# Side-chain choices in a minibinder for a CHAP domain-containing protein

The surface this binder covers on its target, a CHAP domain-containing protein, is a patchwork of loops and stretches of helix. It is rich in histidines, with several arginines, a few aromatic rings and a run of small residues that leaves the backbone accessible. All structures and outcomes here are computed predictions rather than measurements.

Target sequence: MWNKQAAIDHLNAHAHAGSTGRCAAYTRQAIEAGGGGVILHRKHSAKDFGSSLTSAGFVEQPAGQTPQAGDVVIIQPIPGHPHGHMAMFNGSLWVSDFKQLHGFYPGHSYRVHKPDYKIYRHP

Starting binder: MKLSKEEKKIFKLIMAAIAEEIKTFLQKKGTKEAKKMADDLEDLTDELMDLALQKGLIEMEDDVRVLTPEEEMKEVKDYIKKN

In silico complex, binder last:
């Protein structure tokens, strides 16, 4: 069984105060630290991890739901940010390679452009 | 100028370490203005990392185990000592 608290603890312990350009690596390794046979197929870009998540047993959530601890967001690219973004909700904050103070959109440009996103939850 | 894979990794770690120290300082200061500056630093750091990626100074994804901030600081210090 996937241990979401172990995944959250891993992410909280490794996250930086600001972006390091490693959101997918941090989020993926945190997810895999939850064990239970949950292994994500690796992708070059955060934007492509949706299929990795569903293959690992995550289920896409309807838009507009309140996030729950362990939820993972995949955000599509914007100009200047061709790889998109990936983060996990820890119960209070969305966290990637850094603790995100302003929601799942990781920076100002994302918050202005509001690109498409999908949220995934492991049952 | 083209950086080696190791140099790109160290540059990224240095950028992260600087952002972390500044944000920590501002959060400890605790005033309304300092908290706003810490929020703005989040956006600035993201923009700097995107520029560095665009210029080939860092890479977006690597296949190595992620480290804690303390472990990363040790790697930066060891690299500087050796080079």
């Amino acid at each position: 069984m996937w241990n979401k608290q172990a995944a959250i603890d891993h992410l909280n312990a490794h996250a930086h105060a600001g972006s390091t350009g490693r959101c997918a690596a941090y989020t993926r390794q945190a997810i895999e630290a939850g064990g239970g046979g949950v292994i994500l197929h690796r992708k070059h870009s955060a934007k492509d991890f949706g299929s990795s998540l569903t293959s690992a047993g995550f289920v896409e959530q309807p838009a507009g739901q309140t996030p729950q601890a362990g939820d993972v967001v995949i955000i599509q690219p914007i100009p200047g940010h061709p790889h998109g973004h990936m983060a996990m909700f820890n119960g209070s904050l969305w966290v990637s390679d850094f603790k995100q103070l302003h929601g799942f959109y990781p920076g100002h440009s994302y918050r202005v452009h509001k690109p498409d996103y999908k949220i995934y939850r492991h049952p | 100028m083209k950086l080696s894979k190791e140099e790109k990794k160290i540059f990224k770690l240095i950028m992260a370490a600087i952002a972390e120290e500044i944000k920590t300082f501002l959060q400890k200061k605790g005033t309304k203005e300092a908290k706003k500056m810490a929020d703005d630093l989040e956006d600035l750091t993201d923009e700097l990392m995107d520029l560095a990626l665009q210029k080939g100074l860092i890479e977006m994804e690597d296949d190595v185990r992620v480290l804690t901030p303390e472990e990363e600081m040790k790697e930066v210090k060891d690299y500087i000592k050796k080079n």

The binder has 83 residues. Its first helix lies along the target loop from H16 to R22, and its second reaches target H81, F98 and R111. A binder loop then crosses target Y26 and Q29, leading into a third helix beside target H14 and H16. Each candidate is made from the current lead, the best design so far, and compared with it.

1. The first candidate combines K23I in helix 1 with R65P in the loop. K23 rests against target A17 and hydrogen-bonds to its backbone, while R65 only grazes target Q29. Against the target, this variant is predicted to perform far better than the start, and it becomes the current lead. I23 keeps the packing without the hydrogen bond, and P65 remains peripheral. Elsewhere, binder E47 gains a hydrogen bond to target S109, and binder L53 meets target G21 and H83. Isoleucine may suit the small nonpolar alanine, and proline may stiffen the loop, but their contributions cannot be separated.

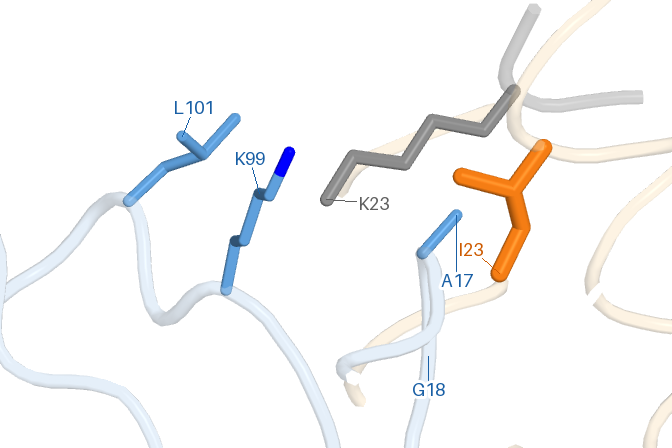
K23I beside target A17, G18, K99 and L101, with the old side chain in gray, the new one in orange and target residues in blue. In every panel, a dashed line is a polar contact in that particular model; the discussion ignores those that don't recur across predictions.

2. Next come E20S and P69L. E20 lies against target H16 and hydrogen-bonds to the backbone of target A17, while P69, in helix 3, touches target H14 and H16. With these mutations, the target is expected to find the binder a far looser partner, so the lead stays. No reliable bound arrangement emerges. Both positions flank target H16, so the pair may disturb the fit around that ring.

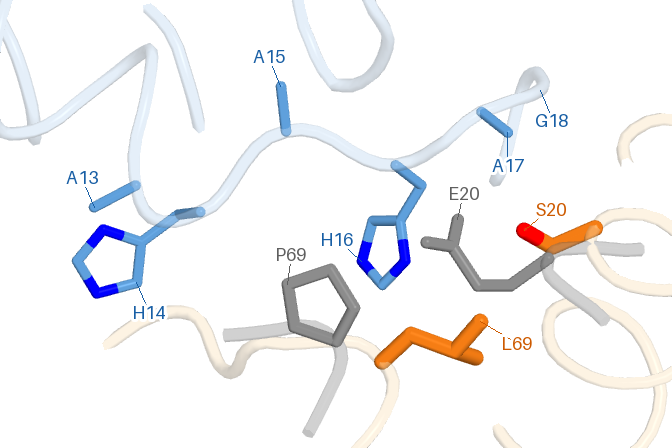
E20S and P69L beside the target stretch from A13 to G18.

3. D46L replaces a helix 2 aspartate that hydrogen-bonds to target H81. The mutation badly hurts predicted binding and is set aside. The variant cannot be placed on the target with confidence, so there are no new contacts to explain why leucine fares poorly in this sequence.

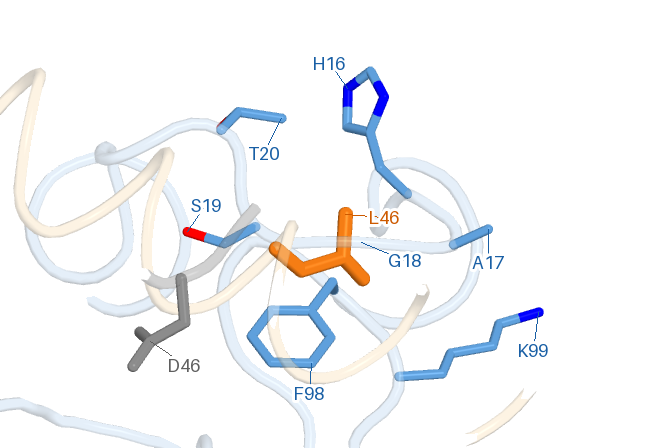
D46L, laid onto the earlier design's pose, with target H16 to T20, F98 and K99.

4. This candidate pairs D46L with E20H, replacing both the aspartate bonded to target H81 and the glutamate beside target H16 and A17. Once they are introduced, the modelled interaction strengthens greatly, and both enter the lead. L46 nestles among target S19, H81, P106 and Y110, whose rings offer good company for a nonpolar side chain. H20 makes the same kinds of contact as the glutamate did. Yet position 20 is the only difference from candidate 3, so it matters greatly when leucine is present. Perhaps removing its negative charge favors an arrangement in which the leucine can be buried.

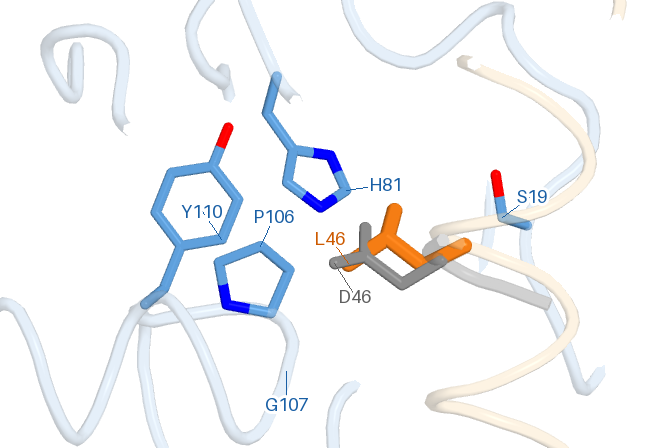
D46L among target S19, H81, P106, G107 and Y110.

5. E42W changes a helix 2 residue lying against target F98, and P69H changes the proline beside target H14 and H16. The predicted verdict is a large loss, and neither is kept. W42 spreads across target F98, Q100, L101 and H102 and hydrogen-bonds to the backbone of target K99. H69, however, hardly reaches target H16, and binder E72 loses its hydrogen bond to that residue. Disruption at helix 3 may outweigh the added packing, though the tryptophan could carry its own cost.

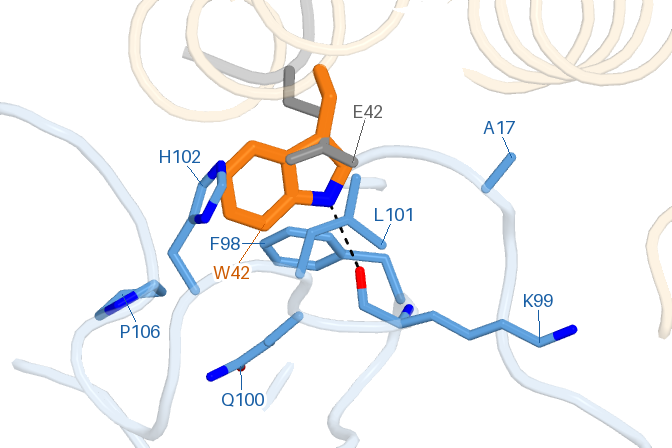
E42W with target A17, F98 to H102, and P106.

6. H20N and P69L alter the histidine beside target H16 and A17 and the proline beside target H14 and H16. This variant is computed to perform far worse than the current lead and is dropped. N20 keeps the hydrogen bond to target A17 but leaves H16, while L69 keeps target H16 but leaves H14. Backbone hydrogen bonds from the binder loop to target Y26 and R28 also disappear, suggesting that the disturbance spreads beyond the mutated sites.

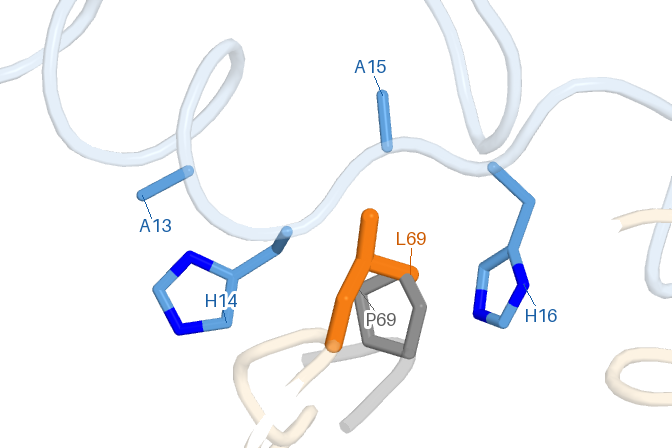
P69L beside target A13, H14, A15 and H16.

7. L53F enlarges a helix 2 residue that sits on target G21, and D63L replaces a loop aspartate that forms a salt bridge with target R42. The target is predicted to find this binder a much looser partner, and the lead is unchanged. The bound position is uncertain. Crowding against the glycine and loss of the charge pair are both plausible causes.

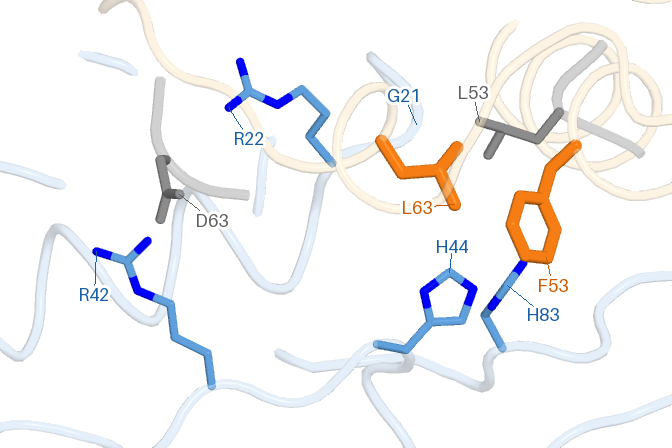
D63L and L53F, laid onto the earlier design's pose, with target G21, R22, R42, H44 and H83.

8. H20Q comes with E61D. H20 contacts target H16 and A17, and the backbone of E61 hydrogen-bonds to target R22. The pair neither helps nor hurts predicted binding appreciably, so the lead stays. Q20 retains the hydrogen bond to target A17, D61 just brushes target A25, and binder E72 gains a salt bridge with target R22. Histidine therefore seems replaceable at position 20 by another neutral polar residue of similar reach, although the other shifts may be compensating.

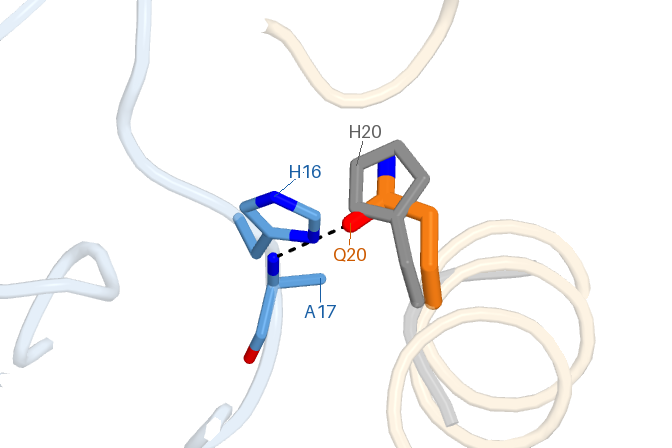
H20Q beside target H16 and A17.

9. D39Y and L67I come next. D39, in helix 2, touches and hydrogen-bonds to target H102, while the backbone of loop residue L67 bonds to target Y26. With both in place, the modelled interaction weakens, and they are left behind. Y39 lies against target L101 and H102, with a backbone hydrogen bond to the latter, and I67 preserves the bond to target Y26. Packing is lost elsewhere, at target H14, S19 and H81, so the binder may shift to accommodate the new shapes.

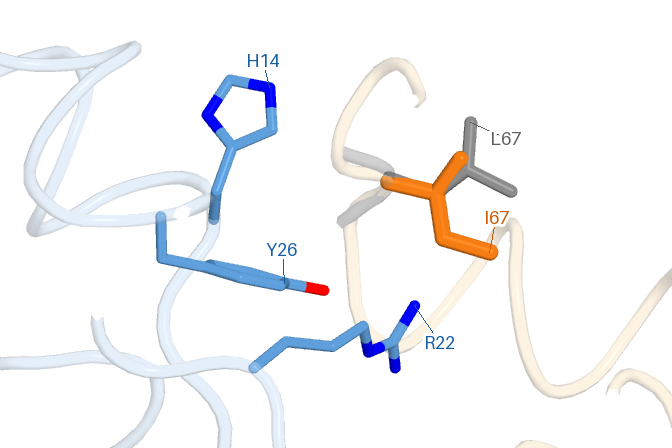
L67I with target H14, R22 and Y26.

10. L46F and D50Y put aromatic rings on helix 2, where L46 sits among target S19, H81, P106 and Y110, and D50 leans on target H81. The computed verdict is neutral, and the lead holds. F46 keeps the leucine's partners and adds target F98 and G107, while Y50 stays on target H81. Meanwhile, binder D39 and D43 lose hydrogen bonds to target H102 and H108, respectively. The site appears to accept a larger residue, with extra packing perhaps offset by lost polar contacts.

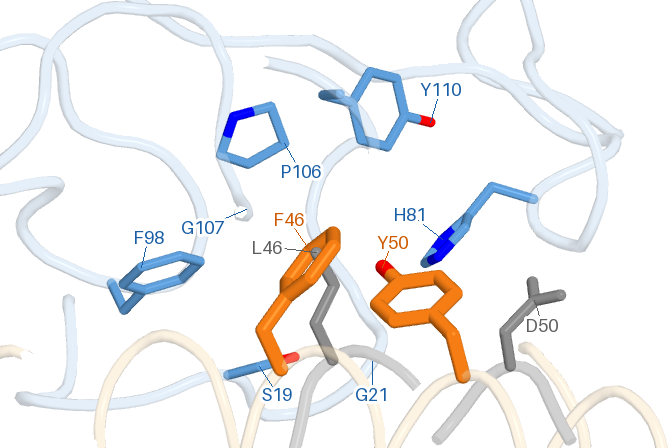
L46F and D50Y with target S19, H81, F98, P106 and Y110.

11. P65D changes the loop proline that skims target Q29. This variant is predicted to perform on par with the current lead and is not adopted. D65 is just as peripheral. Binder E72 gains a salt bridge with target R22, while binder D62 loses a backbone hydrogen bond to target R28. Proline's rigidity seems dispensable here, which cautions against crediting it for the result of candidate 1.

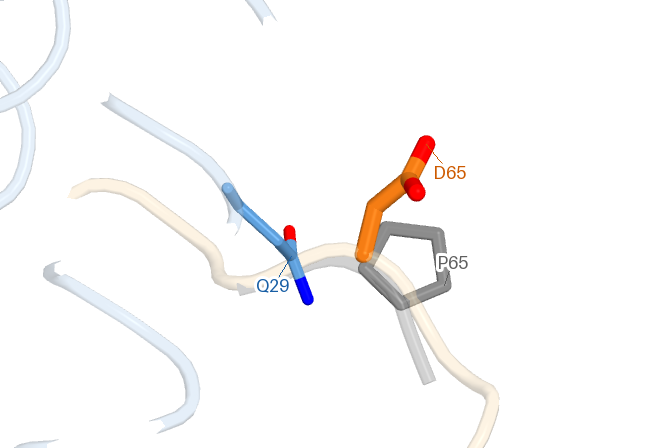
P65D beside target Q29.

12. D43R is paired with E61Q. D43, in helix 2, forms a salt bridge with target R111, touches target H108 and hydrogen-bonds to its backbone. E61 bonds through its own backbone to target R22. The target is expected to find this a far looser partner, and the lead stands. No dependable complex is predicted. Placing arginine near target R111 would turn attraction into repulsion, a likely cause, though E61Q may contribute.

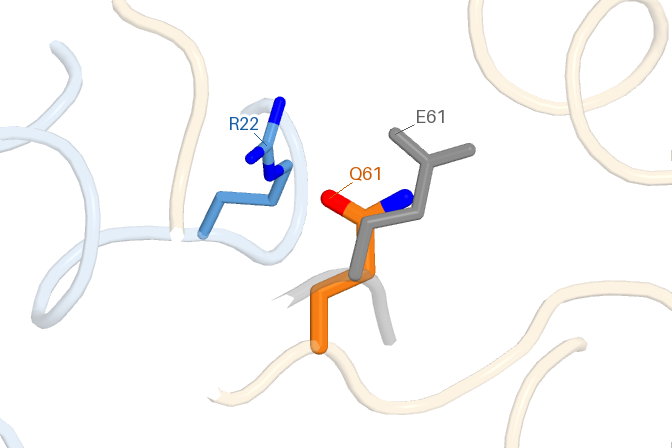
E61Q, laid onto the earlier design's pose, beside target R22.

13. D50Q and P69S replace the aspartate on target H81 and the proline on target H14 and H16. Together they leave predicted binding about the same, and neither is carried forward. Q50 still touches target H81, S69 still touches target H16, and binder M60 picks up target H44. Serine may be compact enough to stand in for proline, at least alongside Q50.

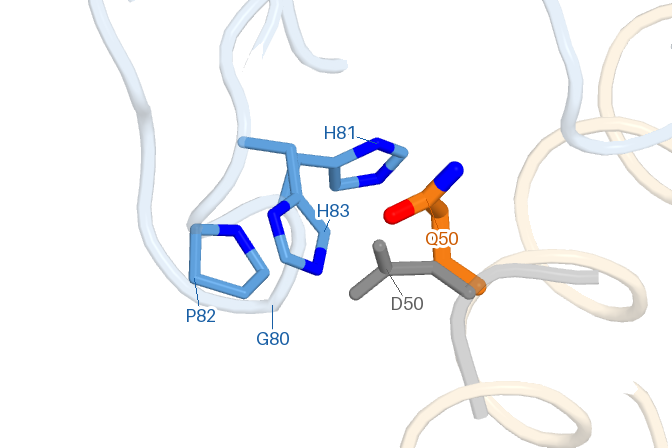
D50Q with target G80, H81, P82 and H83.

14. L53K puts a lysine where leucine rests on target G21. Once it is introduced, the computed interaction weakens sharply, so leucine stays. There is no trustworthy bound structure to inspect. A snug nonpolar contact against glycine could be intolerant of both charge and bulk, which would also fit the phenylalanine in candidate 7.

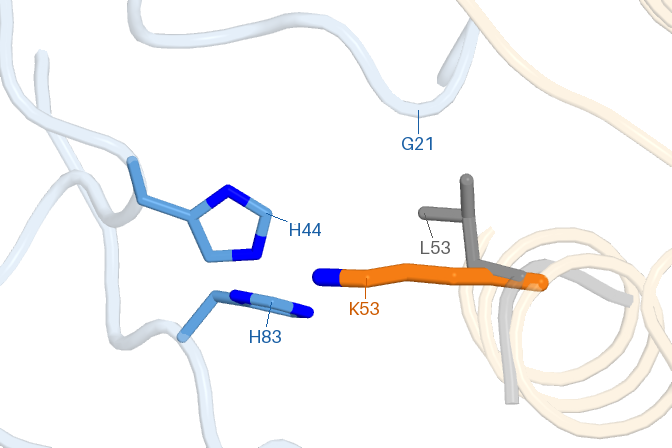
L53K, laid onto the earlier design's pose, with target G21, H44 and H83.

15. L67Y and P69D change the junction of the loop and helix 3, where the L67 backbone bonds to target Y26 and P69 meets target H14 and H16. The predicted verdict is a heavy loss, and both are discarded. The binder finds no convincing placement. Either the larger ring or the new charge might upset this junction.

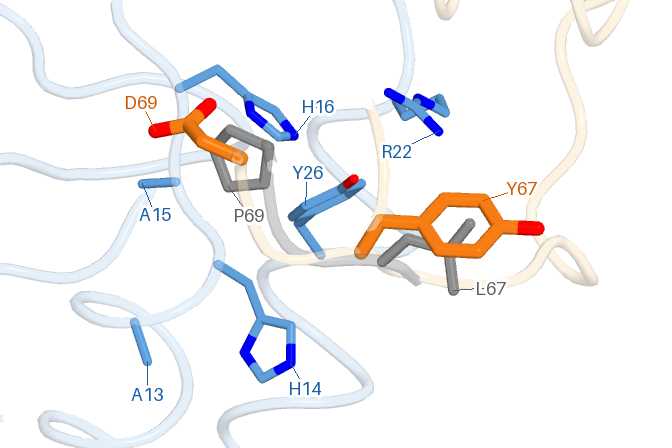
L67Y and P69D with target A13 to H16, R22 and Y26.

16. K12R swaps a helix 1 lysine that lies against target R22, despite their shared positive charge. This variant is predicted to perform better than the current lead and replaces it. R12 remains against target R22 and adds a hydrogen bond to the backbone of target T20. The binder loop also gains hydrogen bonds to target R22 and H44, though binder E72 loses its bond to target H16. Arginine's broad, flat tip may supply enough hydrogen bonding to make the nearby like charge worth tolerating.

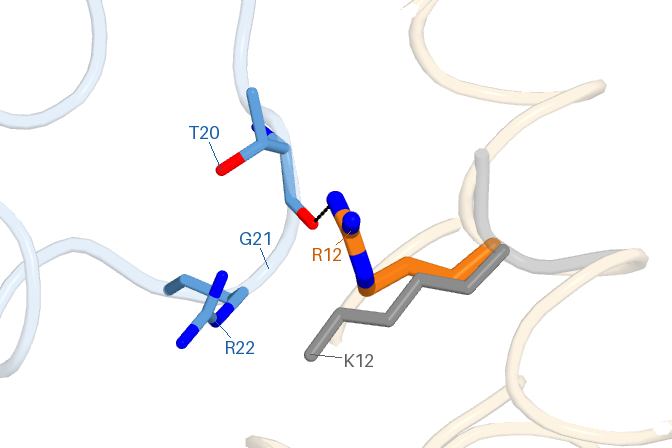
K12R beside target T20, G21 and R22.

17. P69N replaces the proline, which in this lead rests on target H16. The target is predicted to find the result a far looser partner, and proline is retained. The bound arrangement is too uncertain to interpret, but this single mutation shows that position 69 matters in itself. Its compact shape at the start of helix 3 may be what counts, since only the candidate with serine there held level.

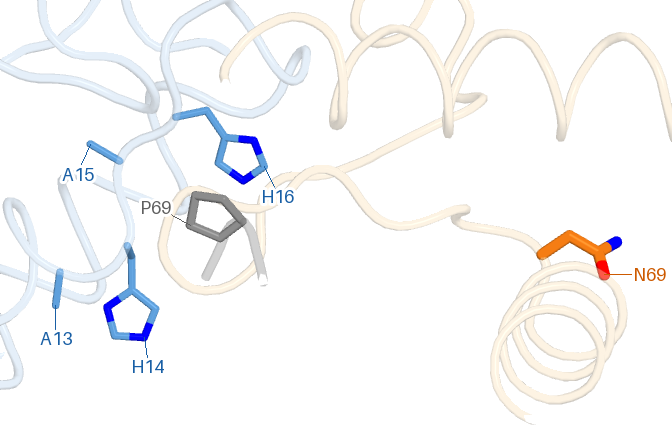
P69N, laid onto the earlier design's pose, with target A13, H14, A15 and H16.

The best design overall is candidate 16, which carries K12R, E20H, K23I, D46L and R65P. It ranks far above the start in predicted binding, and its interface is modelled with confidence.

Final sequence: MKLSKEEKKIFRLIMAAIAHEIITFLQKKGTKEAKKMADDLEDLTLELMDLALQKGLIEMEDDVPVLTPEEEMKEVKDYIKKN

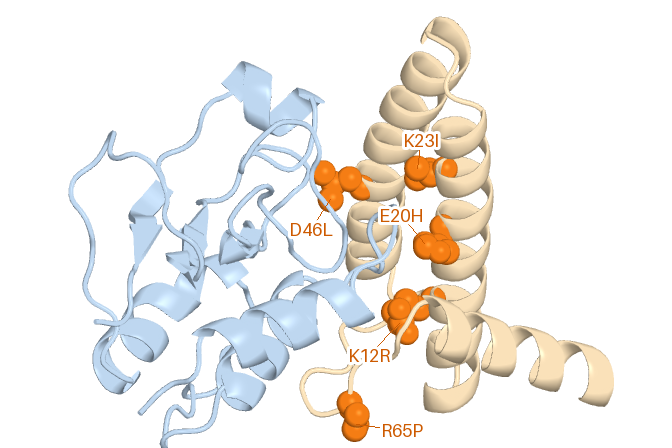
The whole final complex, with the target in pale blue, the binder in pale orange and side chains that differ from the start as orange spheres.

On binder helix 1, the predictions favor side chains that engage the target's accessible loop backbone: arginine at 12 for target T20, and histidine or possibly glutamine at 20 for target A17. Isoleucine at 23 packs alongside, although its benefit is never isolated.

On helix 2, they favor leucine at 46 against target H81, P106 and Y110, with phenylalanine apparently tolerated. That choice depends on position 20, and leucine at 46 with glutamate at 20 is a combination to avoid. They also support keeping aspartate at 43 near target R111 and leucine at 53 on target G21. Candidates with large aromatics at 39 or 42 fare worse despite added contacts, though each carries a second mutation.

The binder loop holds target R22, Y26, R28 and Q29 largely through backbone hydrogen bonds, supported by packing from binder V66 and a salt bridge from binder D63 to target R42. Binder position 65, like 50 on helix 2, appears permissive. At position 69, the predictions favor proline, or perhaps serine, against target H16, and argue against anything larger or charged.